Side-chain swaps in a minibinder against a DUF4440 domain-containing protein

Target, a DUF4440 domain-containing protein from Actinomycetes: MEASGESRSREEAAVQLYEELLGAWDRREASGYAALFDPDGALVGFDGSQVPGAQVEDHLTPIFADHPTASYVWQVREVRPLADDVVLLRAIVGMIPPGQDELNPAANAVQSLVAQRRPDGWRIMLFQNTPAQYHGRPDLLEQHTEKLRGVLRARADRTTLRG

Starting minibinder: MRRLMRGNVRVFREALAAFREEAPPDIYEQGRELLEELERAFESAGGDGEEEYWRAFKRIYNFFKNVDPGFFLPYMRRLAELAQ

Predicted complex (target, then binder):
């Protein structure tokens, strides 16, 4: 029996949420970023700060208004349906500070996103951004960084071909 | 409370001094202005200025955290230690 169609739809929804989330961050769109969260969801920041979904827009609005922000380079590593209406997504990321063009391995992070189907569509119930310090494991740090450098190179190649 | 505030200001002074070595000049200047705001708010915090201090703290903290989180990570840890 073919059971994969609904599963792929759930997985695609989680990936779309994640891509829209990081896109909204890079475009510095606080309302668009916040709209992806369920009000009862949570954002857990790089420093362990916790922001309820209903407060995400108010949290980000001054951040985007006051100064430039680092941009993301990211790669989805796993998309796993946990239930008919729940999907777990895991990703690795790096960041490029404003005015720079290279990844700083100190900004590397691992991300988890829990998406749930709600009456009004799929929403983020948890987004957690955890520094990937790899204490004592420079080989893992280099592996993480090099994967993201590959993403950045592929992005640059597409831009050059379009130009 | 005032002891915590003083410790926090010291951390941000150190962070900004180090940031000067790597940041583009216009971004460094934004950080410098935020530190001046925090320092002014700290000097008045013994009166009606405590709310102004925490607002200024939030601004400079979020500046470093979101402009260059990799640079700021060790300073985040020091701020957390002071709060304990």
């Amino acid at each position: 029996m073919e059971a994969s169609g609904e599963s792929r739809s759930r997985e695609e929804a989680a990936v779309q949420l994640y891509e829209e989330l990081l896109g909204a961050w890079d475009r510095r769109e606080a309302s668009g970023y916040a709209a992806l969260f369920d009000p009862d969801g949570a954002l857990v920041g790089f420093d362990g700060s916790q922001v309820p979904g209903a407060q995400v827009e108010d949290h980000l609005t001054p951040i985007f208004a006051d100064h430039p922000t680092a941009s993301y380079v990211w790669q989805v590593r796993e998309v796993r349906p946990l239930a008919d209406d729940v999907v777990l997504l895991r990703a690795i990321v790096g960041m490029i500070p404003p005015g720079q063009d290279e990844l700083n391995p100190a900004a590397n992070a691992v991300q988890s996103l829990v998406a749930q189907r709600r009456p009004d569509g799929w929403r983020i119930m948890l987004f957690q951004n955890t520094p990937a310090q790899y204490h004592g494991r420079p080989d893992l740090l280099e592996q993480h960084t090099e994967k993201l450098r590959g993403v950045l190179r592929a992005r640059a190649d597409r831009t050059t071909l379009r130009g | 409370m005032r002891r915590l505030m003083r410790g926090n200001v010291r951390v941000f002074r150190e962070a900004l001094a180090a940031f000067r070595e790597e940041a583009p000049p216009d971004i460094y200047e934004q950080g410098r202005e935020l530190l001046e705001e925090l320092e002014r708010a700290f000097e008045s915090a013994g009166g009606d200025g405590e709310e102004e201090y925490w607002r200024a703290f939030k601004r400079i903290y979020n500046f470093f955290k979101n402009v260059d989180p990799g640079f700021f990570l060790p300073y985040m840890r020091r701020l957390a230690e002071l709060a304990q």

The structures and the effect of each swap came from computer prediction, not measurement.

1. With Asn66→Val, in the binder's third helix, predicted engagement with the target strengthened. Asn66 had rested against the target's Ile63 and formed a backbone-to-backbone hydrogen bond with its Ala70. Valine kept both and also reached the target's Trp25, His67 and Thr69, while a few other contacts shifted. A compact, nonpolar side chain probably suited this partly hydrophobic patch better than an amide. This became the working design.

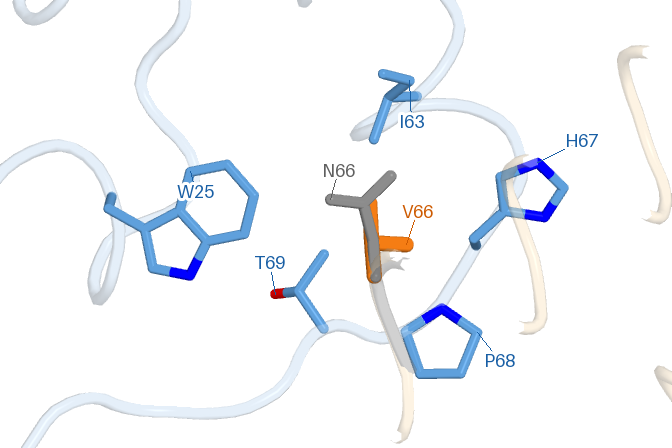
Asn66→Val beside the target's Trp25, Ile63, His67, Pro68 and Thr69, with the old side chain gray, the new one orange and target residues blue. These views use one predicted model apiece and draw its polar contacts as dashes; a bond that most other predictions lack is treated as absent in the text.

2. The next candidate carried Glu22→Asp in the first helix, and modelled binding was preserved. Both acids only grazed the target's Gln100, so shortening the side chain presumably had little to disturb. Glu22 stayed.

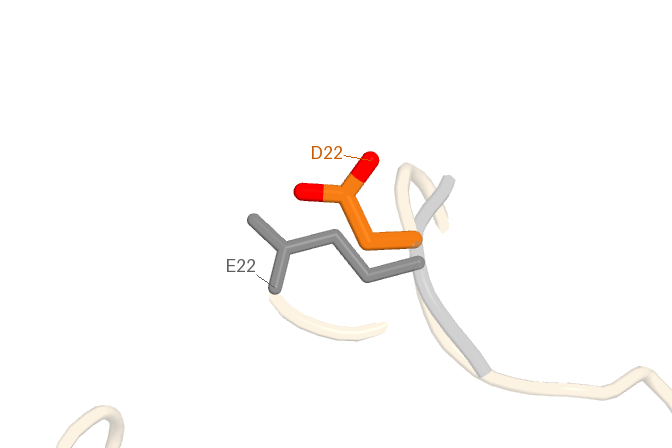
Glu22→Asp, with no target residue close enough to be drawn.

3. Phe63→Gln, in the third helix, was expected to weaken binding sharply. The ring had lain against the target's His67 and Pro68. Glutamine hydrogen-bonded to His67 but lost Pro68, as did the binder's Gln30. The new bond apparently could not replace a broad aromatic face, and the swap was dropped.

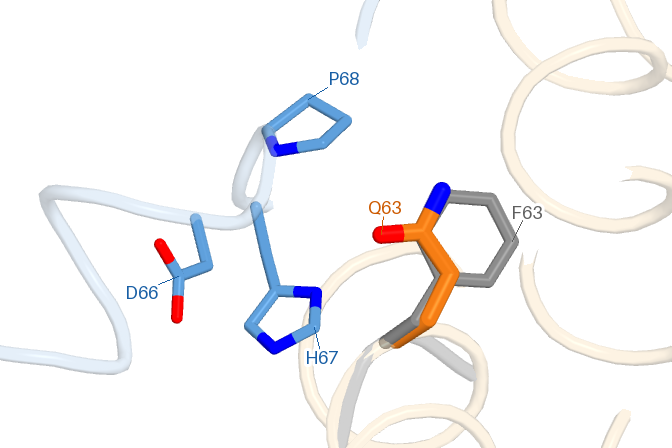
Phe63→Gln near the target's Asp66, His67 and Pro68.

4. Combining Ile27→Leu in the second helix, Asp68→Met in the loop after the third and Phe71→Tyr in the fourth gave a large loss in predicted affinity. Ile27 had sat against the target's Pro68 and Pro98, Asp68 had touched its Pro97 and hydrogen-bonded to its Asn104, and Phe71 had skimmed Asn104. The candidate could not be placed reliably on the target, and no single swap could be blamed. None was kept.

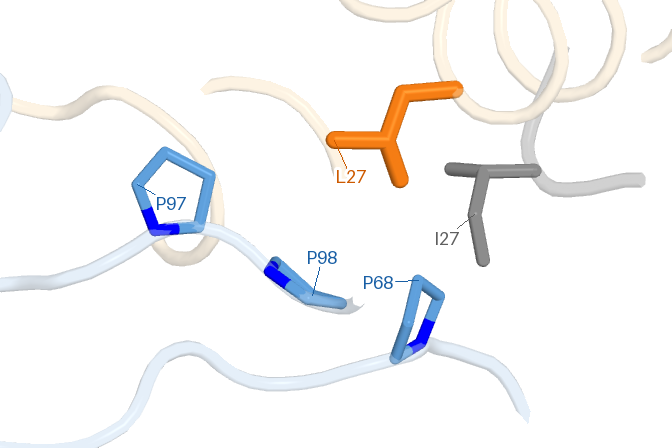
Ile27→Leu with the target's Pro68, Pro97 and Pro98.

5. With Ala23→Ser, in the loop after the first helix, computed engagement held steady. Alanine had just brushed the target's Gln100, and serine made no lasting contact. This position at the rim seemed to contribute little, and Ala23 remained.

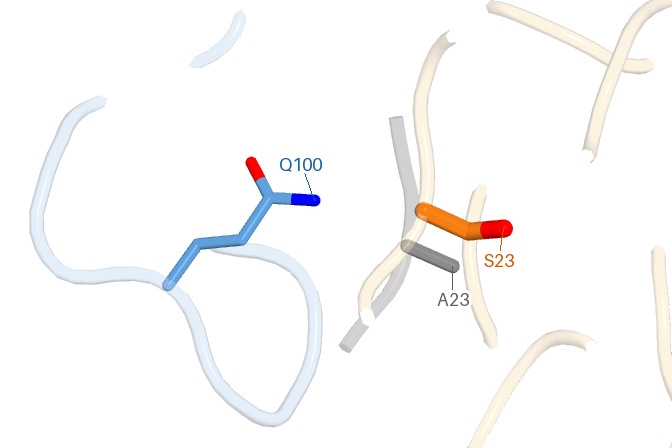
Ala23→Ser near the target's Gln100.

6. For Tyr61→Phe, in the third helix, modelled binding was greatly diminished. Tyrosine had hydrogen-bonded to the target's Asp47, which phenylalanine hardly reached. Since the two differ only by a hydroxyl, that group's bond to the carboxylate was the likely loss. Tyr61 was retained.

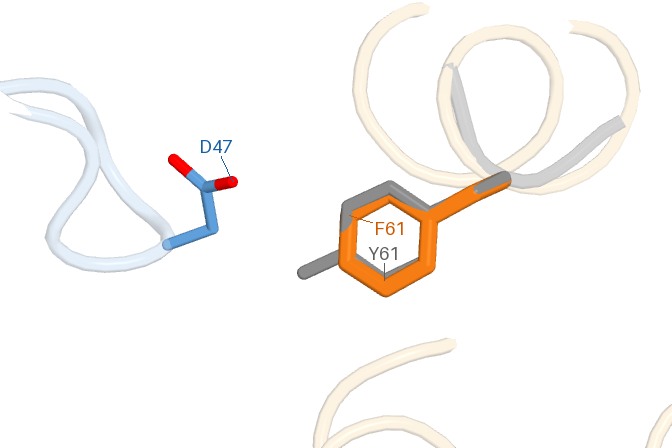
Tyr61→Phe beside the target's Asp47.

7. Gln30→Glu, in the second helix, was expected to weaken binding. Both side chains leaned on the target's Pro68, so the contacts did not explain the drop. One possibility was that the added negative charge sat poorly near the target's Asp66. The working design kept Gln30.

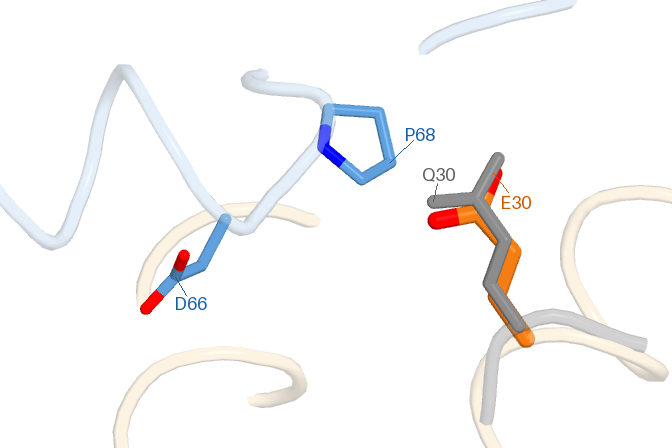
Gln30→Glu with the target's Asp66 and Pro68.

8. A candidate with Asn62→Gly and Val66→Asn in the third helix and Phe71→Asp in the fourth showed a steep fall in predicted affinity. No dependable binding arrangement emerged. The swaps removed the side chain that had met the target's Ile63 from position 62, undid the valine of candidate 1, and replaced a ring near the target's Asn104 with a charge. Glycine may also have loosened the helix, but the effects could not be separated. All three were discarded.

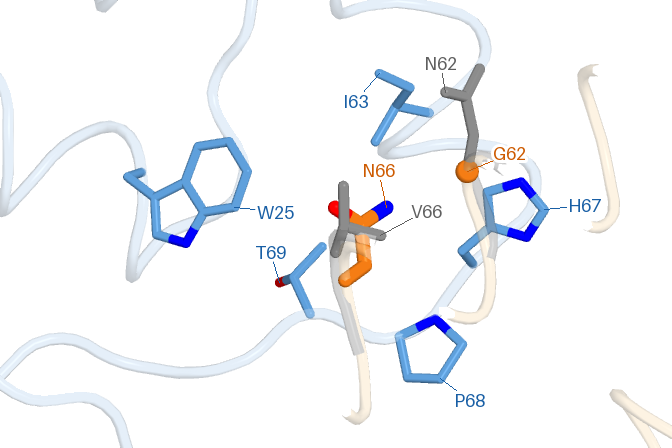
Val66→Asn and Asn62→Gly, laid onto the earlier design's pose, with the target's Trp25, Ile63, His67, Pro68 and Thr69.

9. With Tyr61→Lys, in the third helix, predicted engagement faded badly. Lysine traded tyrosine's hydrogen bond for a salt bridge with the same target residue, Asp47, and the binder's Ile27 lost touch with the target's Pro98. Together with candidate 6, this suggested that the site favored a polar group held on a rigid ring, which a flexible cation could not imitate. The swap was dropped.

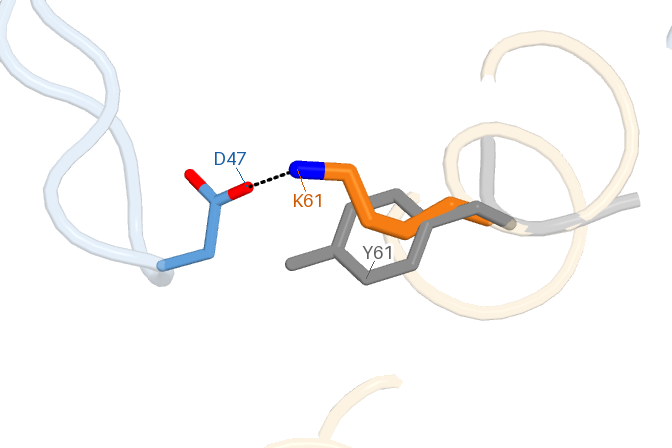
Tyr61→Lys beside the target's Asp47.

10. For Asp68→Phe, in the loop between the third and fourth helices, modelled binding was much reduced. Aspartate had touched the target's Pro97 and hydrogen-bonded to its Asn104, whereas phenylalanine found no stable partner. A short polar side chain probably fitted this turn better than a bulky ring, and it may also have capped the start of the fourth helix. Asp68 stayed.

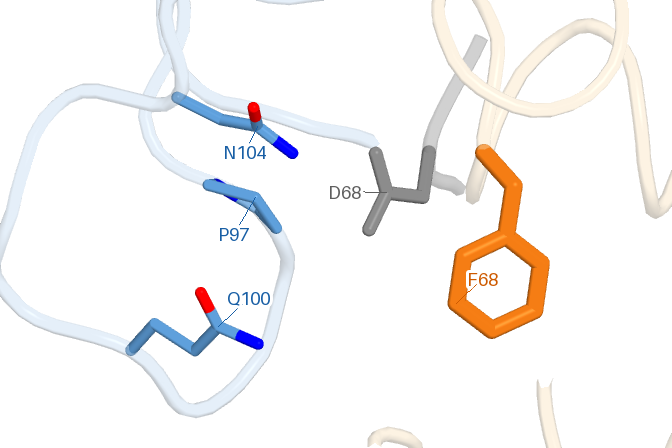
Asp68→Phe near the target's Pro97, Gln100 and Asn104.

11. Asn62→His, in the third helix, was expected to leave binding about as it was. Histidine lay against the target's Ile63 just as asparagine had, so there seemed to be room for a polar ring but no reward for it. The working design was unchanged.

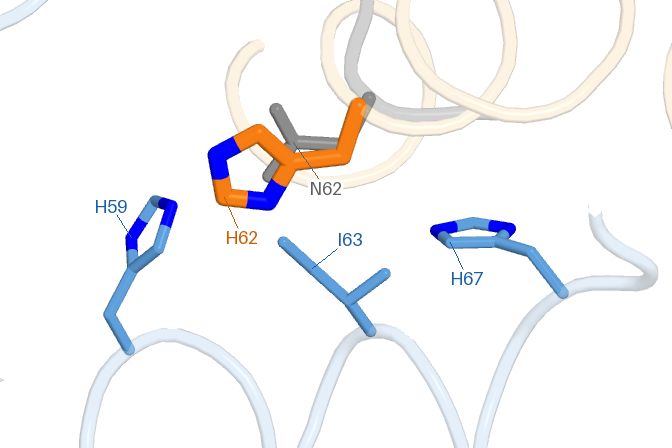
Asn62→His with the target's His59, Ile63 and His67.

12. Leu34→Lys, in the second helix, brought a gain in predicted affinity. Leucine had made only glancing contact with the target's His67. Lysine lay along that residue and hydrogen-bonded to the backbone of the target's Asp66. Its longer reach and amine tip probably let it use a backbone carbonyl that leucine could not bond to. This candidate became the working design.

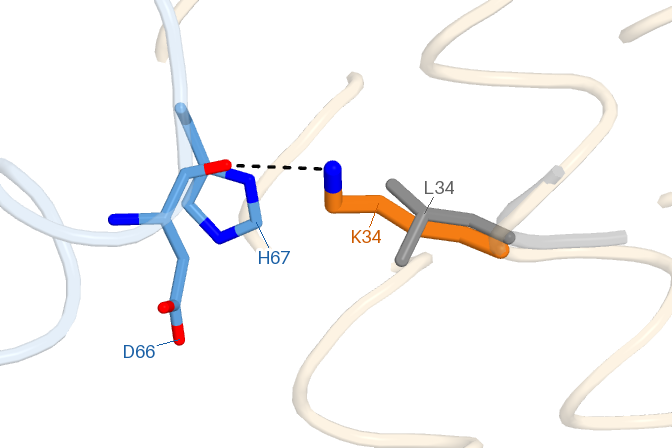
Leu34→Lys beside the target's Asp66 and His67.

13. With Tyr61→Arg, in the third helix, computed engagement weakened. Tyrosine had both pressed against and hydrogen-bonded to the target's Asp47, while arginine held no consistent contact despite its complementary charge. As with lysine, positive charge seemed a poor substitute for the ring and its hydroxyl. Tyr61 remained.

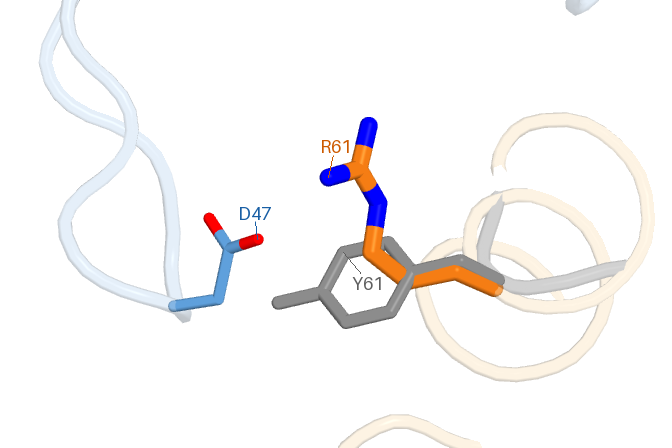
Tyr61→Arg beside the target's Asp47.

14. For Pro69→Glu, at the start of the fourth helix, modelled binding was maintained. Both residues nestled against the target's Phe46 and Met95. Glutamate's methylene groups may have supplied much the same nonpolar surface as the proline ring. With nothing gained, Pro69 stayed.

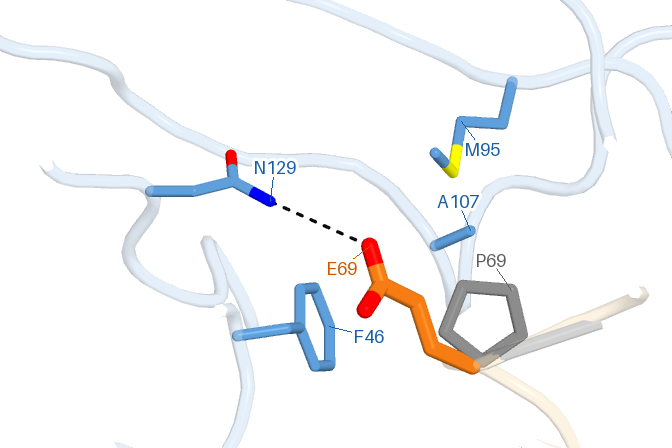
Pro69→Glu with the target's Phe46, Met95, Ala107 and Asn129.

15. Lys34→Ile in the second helix, Arg59→Lys in the third and Phe71→Met in the fourth were together expected to weaken binding. Isoleucine gave up the hydrogen bond to the backbone of the target's Asp66 and scarcely met its His67. Lys59 lost arginine's salt bridge to Asp66, though it still touched that residue and made a backbone hydrogen bond with His67. Met71, like phenylalanine, only skimmed the target's Asn104. Losing the Lys34 bond fitted candidate 12, but its share of the drop was not isolated. None was kept.

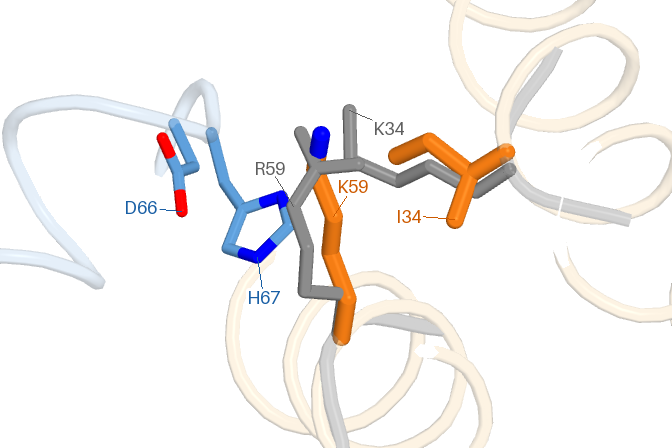
Arg59→Lys and Lys34→Ile near the target's Asp66 and His67.

16. Gly70→Met, in the fourth helix, caused a large drop in predicted affinity. Glycine had lightly touched the target's helical Ala106 and Ala107, and with methionine the model found no trustworthy placement for the binder. The likely reason was crowding: a light contact at a glycine can mean that the backbone is already too close to admit a long side chain. Gly70 was retained.

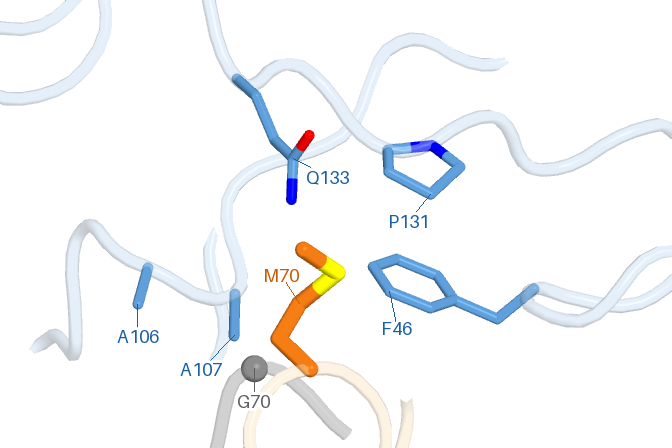
Gly70→Met with the target's Phe46, Ala106, Ala107, Pro131 and Gln133.

17. With Glu22→Arg in the first helix, plus Arg59→Gln and Val67→Ser in the third, predicted engagement strengthened. Arg22 brushed the target's Pro97 and Asn104 as well as the Gln100 that glutamate had grazed. Gln59 replaced the salt bridge to the target's Asp66 with a hydrogen bond and settled against its His67. Ser67 kept valine's contacts with the target's Pro68 and Pro98, while the binder's Asp68 lost its hydrogen bond to Asn104. These mixed changes did not clearly explain the gain or single out a swap. All three entered the working design.

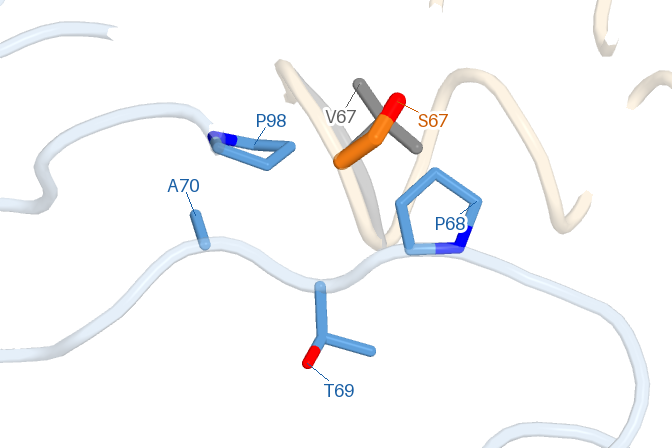
Val67→Ser with the target's Pro68, Thr69, Ala70 and Pro98.

18. For Pro24→Asn in the loop after the first helix, with Gln59→Val and Val66→Arg in the third, modelled binding was severely diminished. No credible bound arrangement was found. Pro24 had rested on the target's Gly99, Gln59 had engaged its Asp66 and His67, and Val66 had filled the patch by its Trp25 and Ile63. Forcing a long, charged arginine into that patch was a plausible cause, although the other two swaps could have contributed. All were dropped.

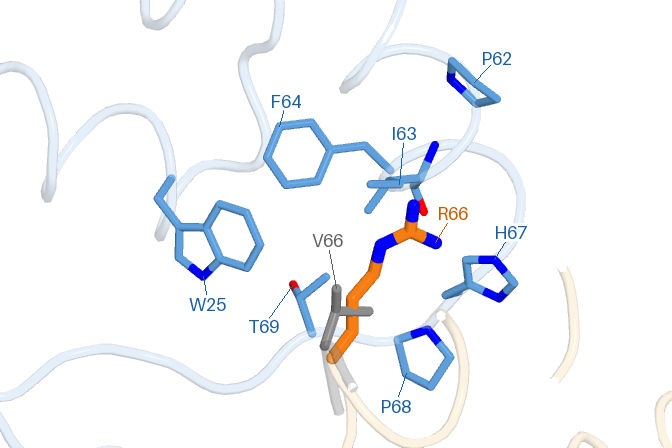
Val66→Arg, laid onto the earlier design's pose, with the target's Trp25, Ile63, Phe64, His67, Pro68 and Thr69.

The best design overall was candidate 17, carrying Glu22→Arg, Leu34→Lys, Arg59→Gln, Asn66→Val and Val67→Ser. It was predicted to bind far better than the starting minibinder, and its interface was modelled with confidence.

Final sequence: MRRLMRGNVRVFREALAAFRERAPPDIYEQGREKLEELERAFESAGGDGEEEYWRAFKQIYNFFKVSDPGFFLPYMRRLAELAQ

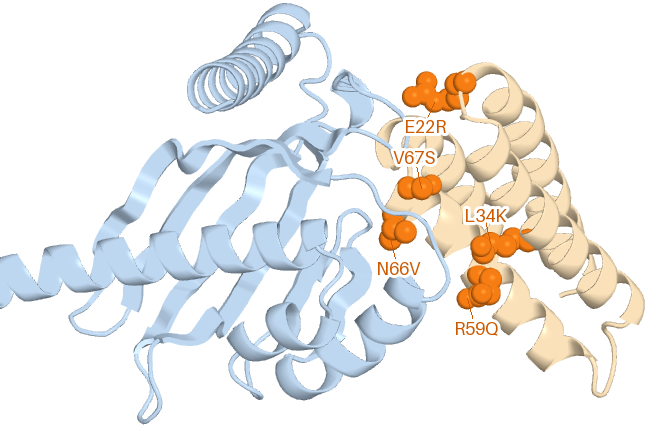
The whole final complex, with the target pale blue, the binder pale orange and the side chains that differ from the start shown as orange spheres.

The predictions favored a binder that gripped the target's loop from Asp66 to Ala70. That meant a compact hydrophobic side chain at binder position 66, reaching the target's Trp25 and Ile63, and an aromatic ring at 63 against its His67 and Pro68. Lysine at 34 and neutral glutamine at 30 suited the edge of this loop. Gln59 and Ser67 also fitted, though they were only tested as part of a group.

At the target's Asp47, the predictions preferred tyrosine at binder position 61 to phenylalanine, lysine or arginine. The binder's Lys65 formed a salt bridge there too, but was never varied. Near the target's Pro97 and Ala106, they favored keeping the binder's short Asp68 and its Gly70. Binder positions 22, 23, 62 and 69 tolerated the single swaps tried.

The changes to avoid, by these predictions, were bulk at binder positions 68 and 70, an acid at 30, and giving up the ring at 61 or 63, even in exchange for a new salt bridge or hydrogen bond.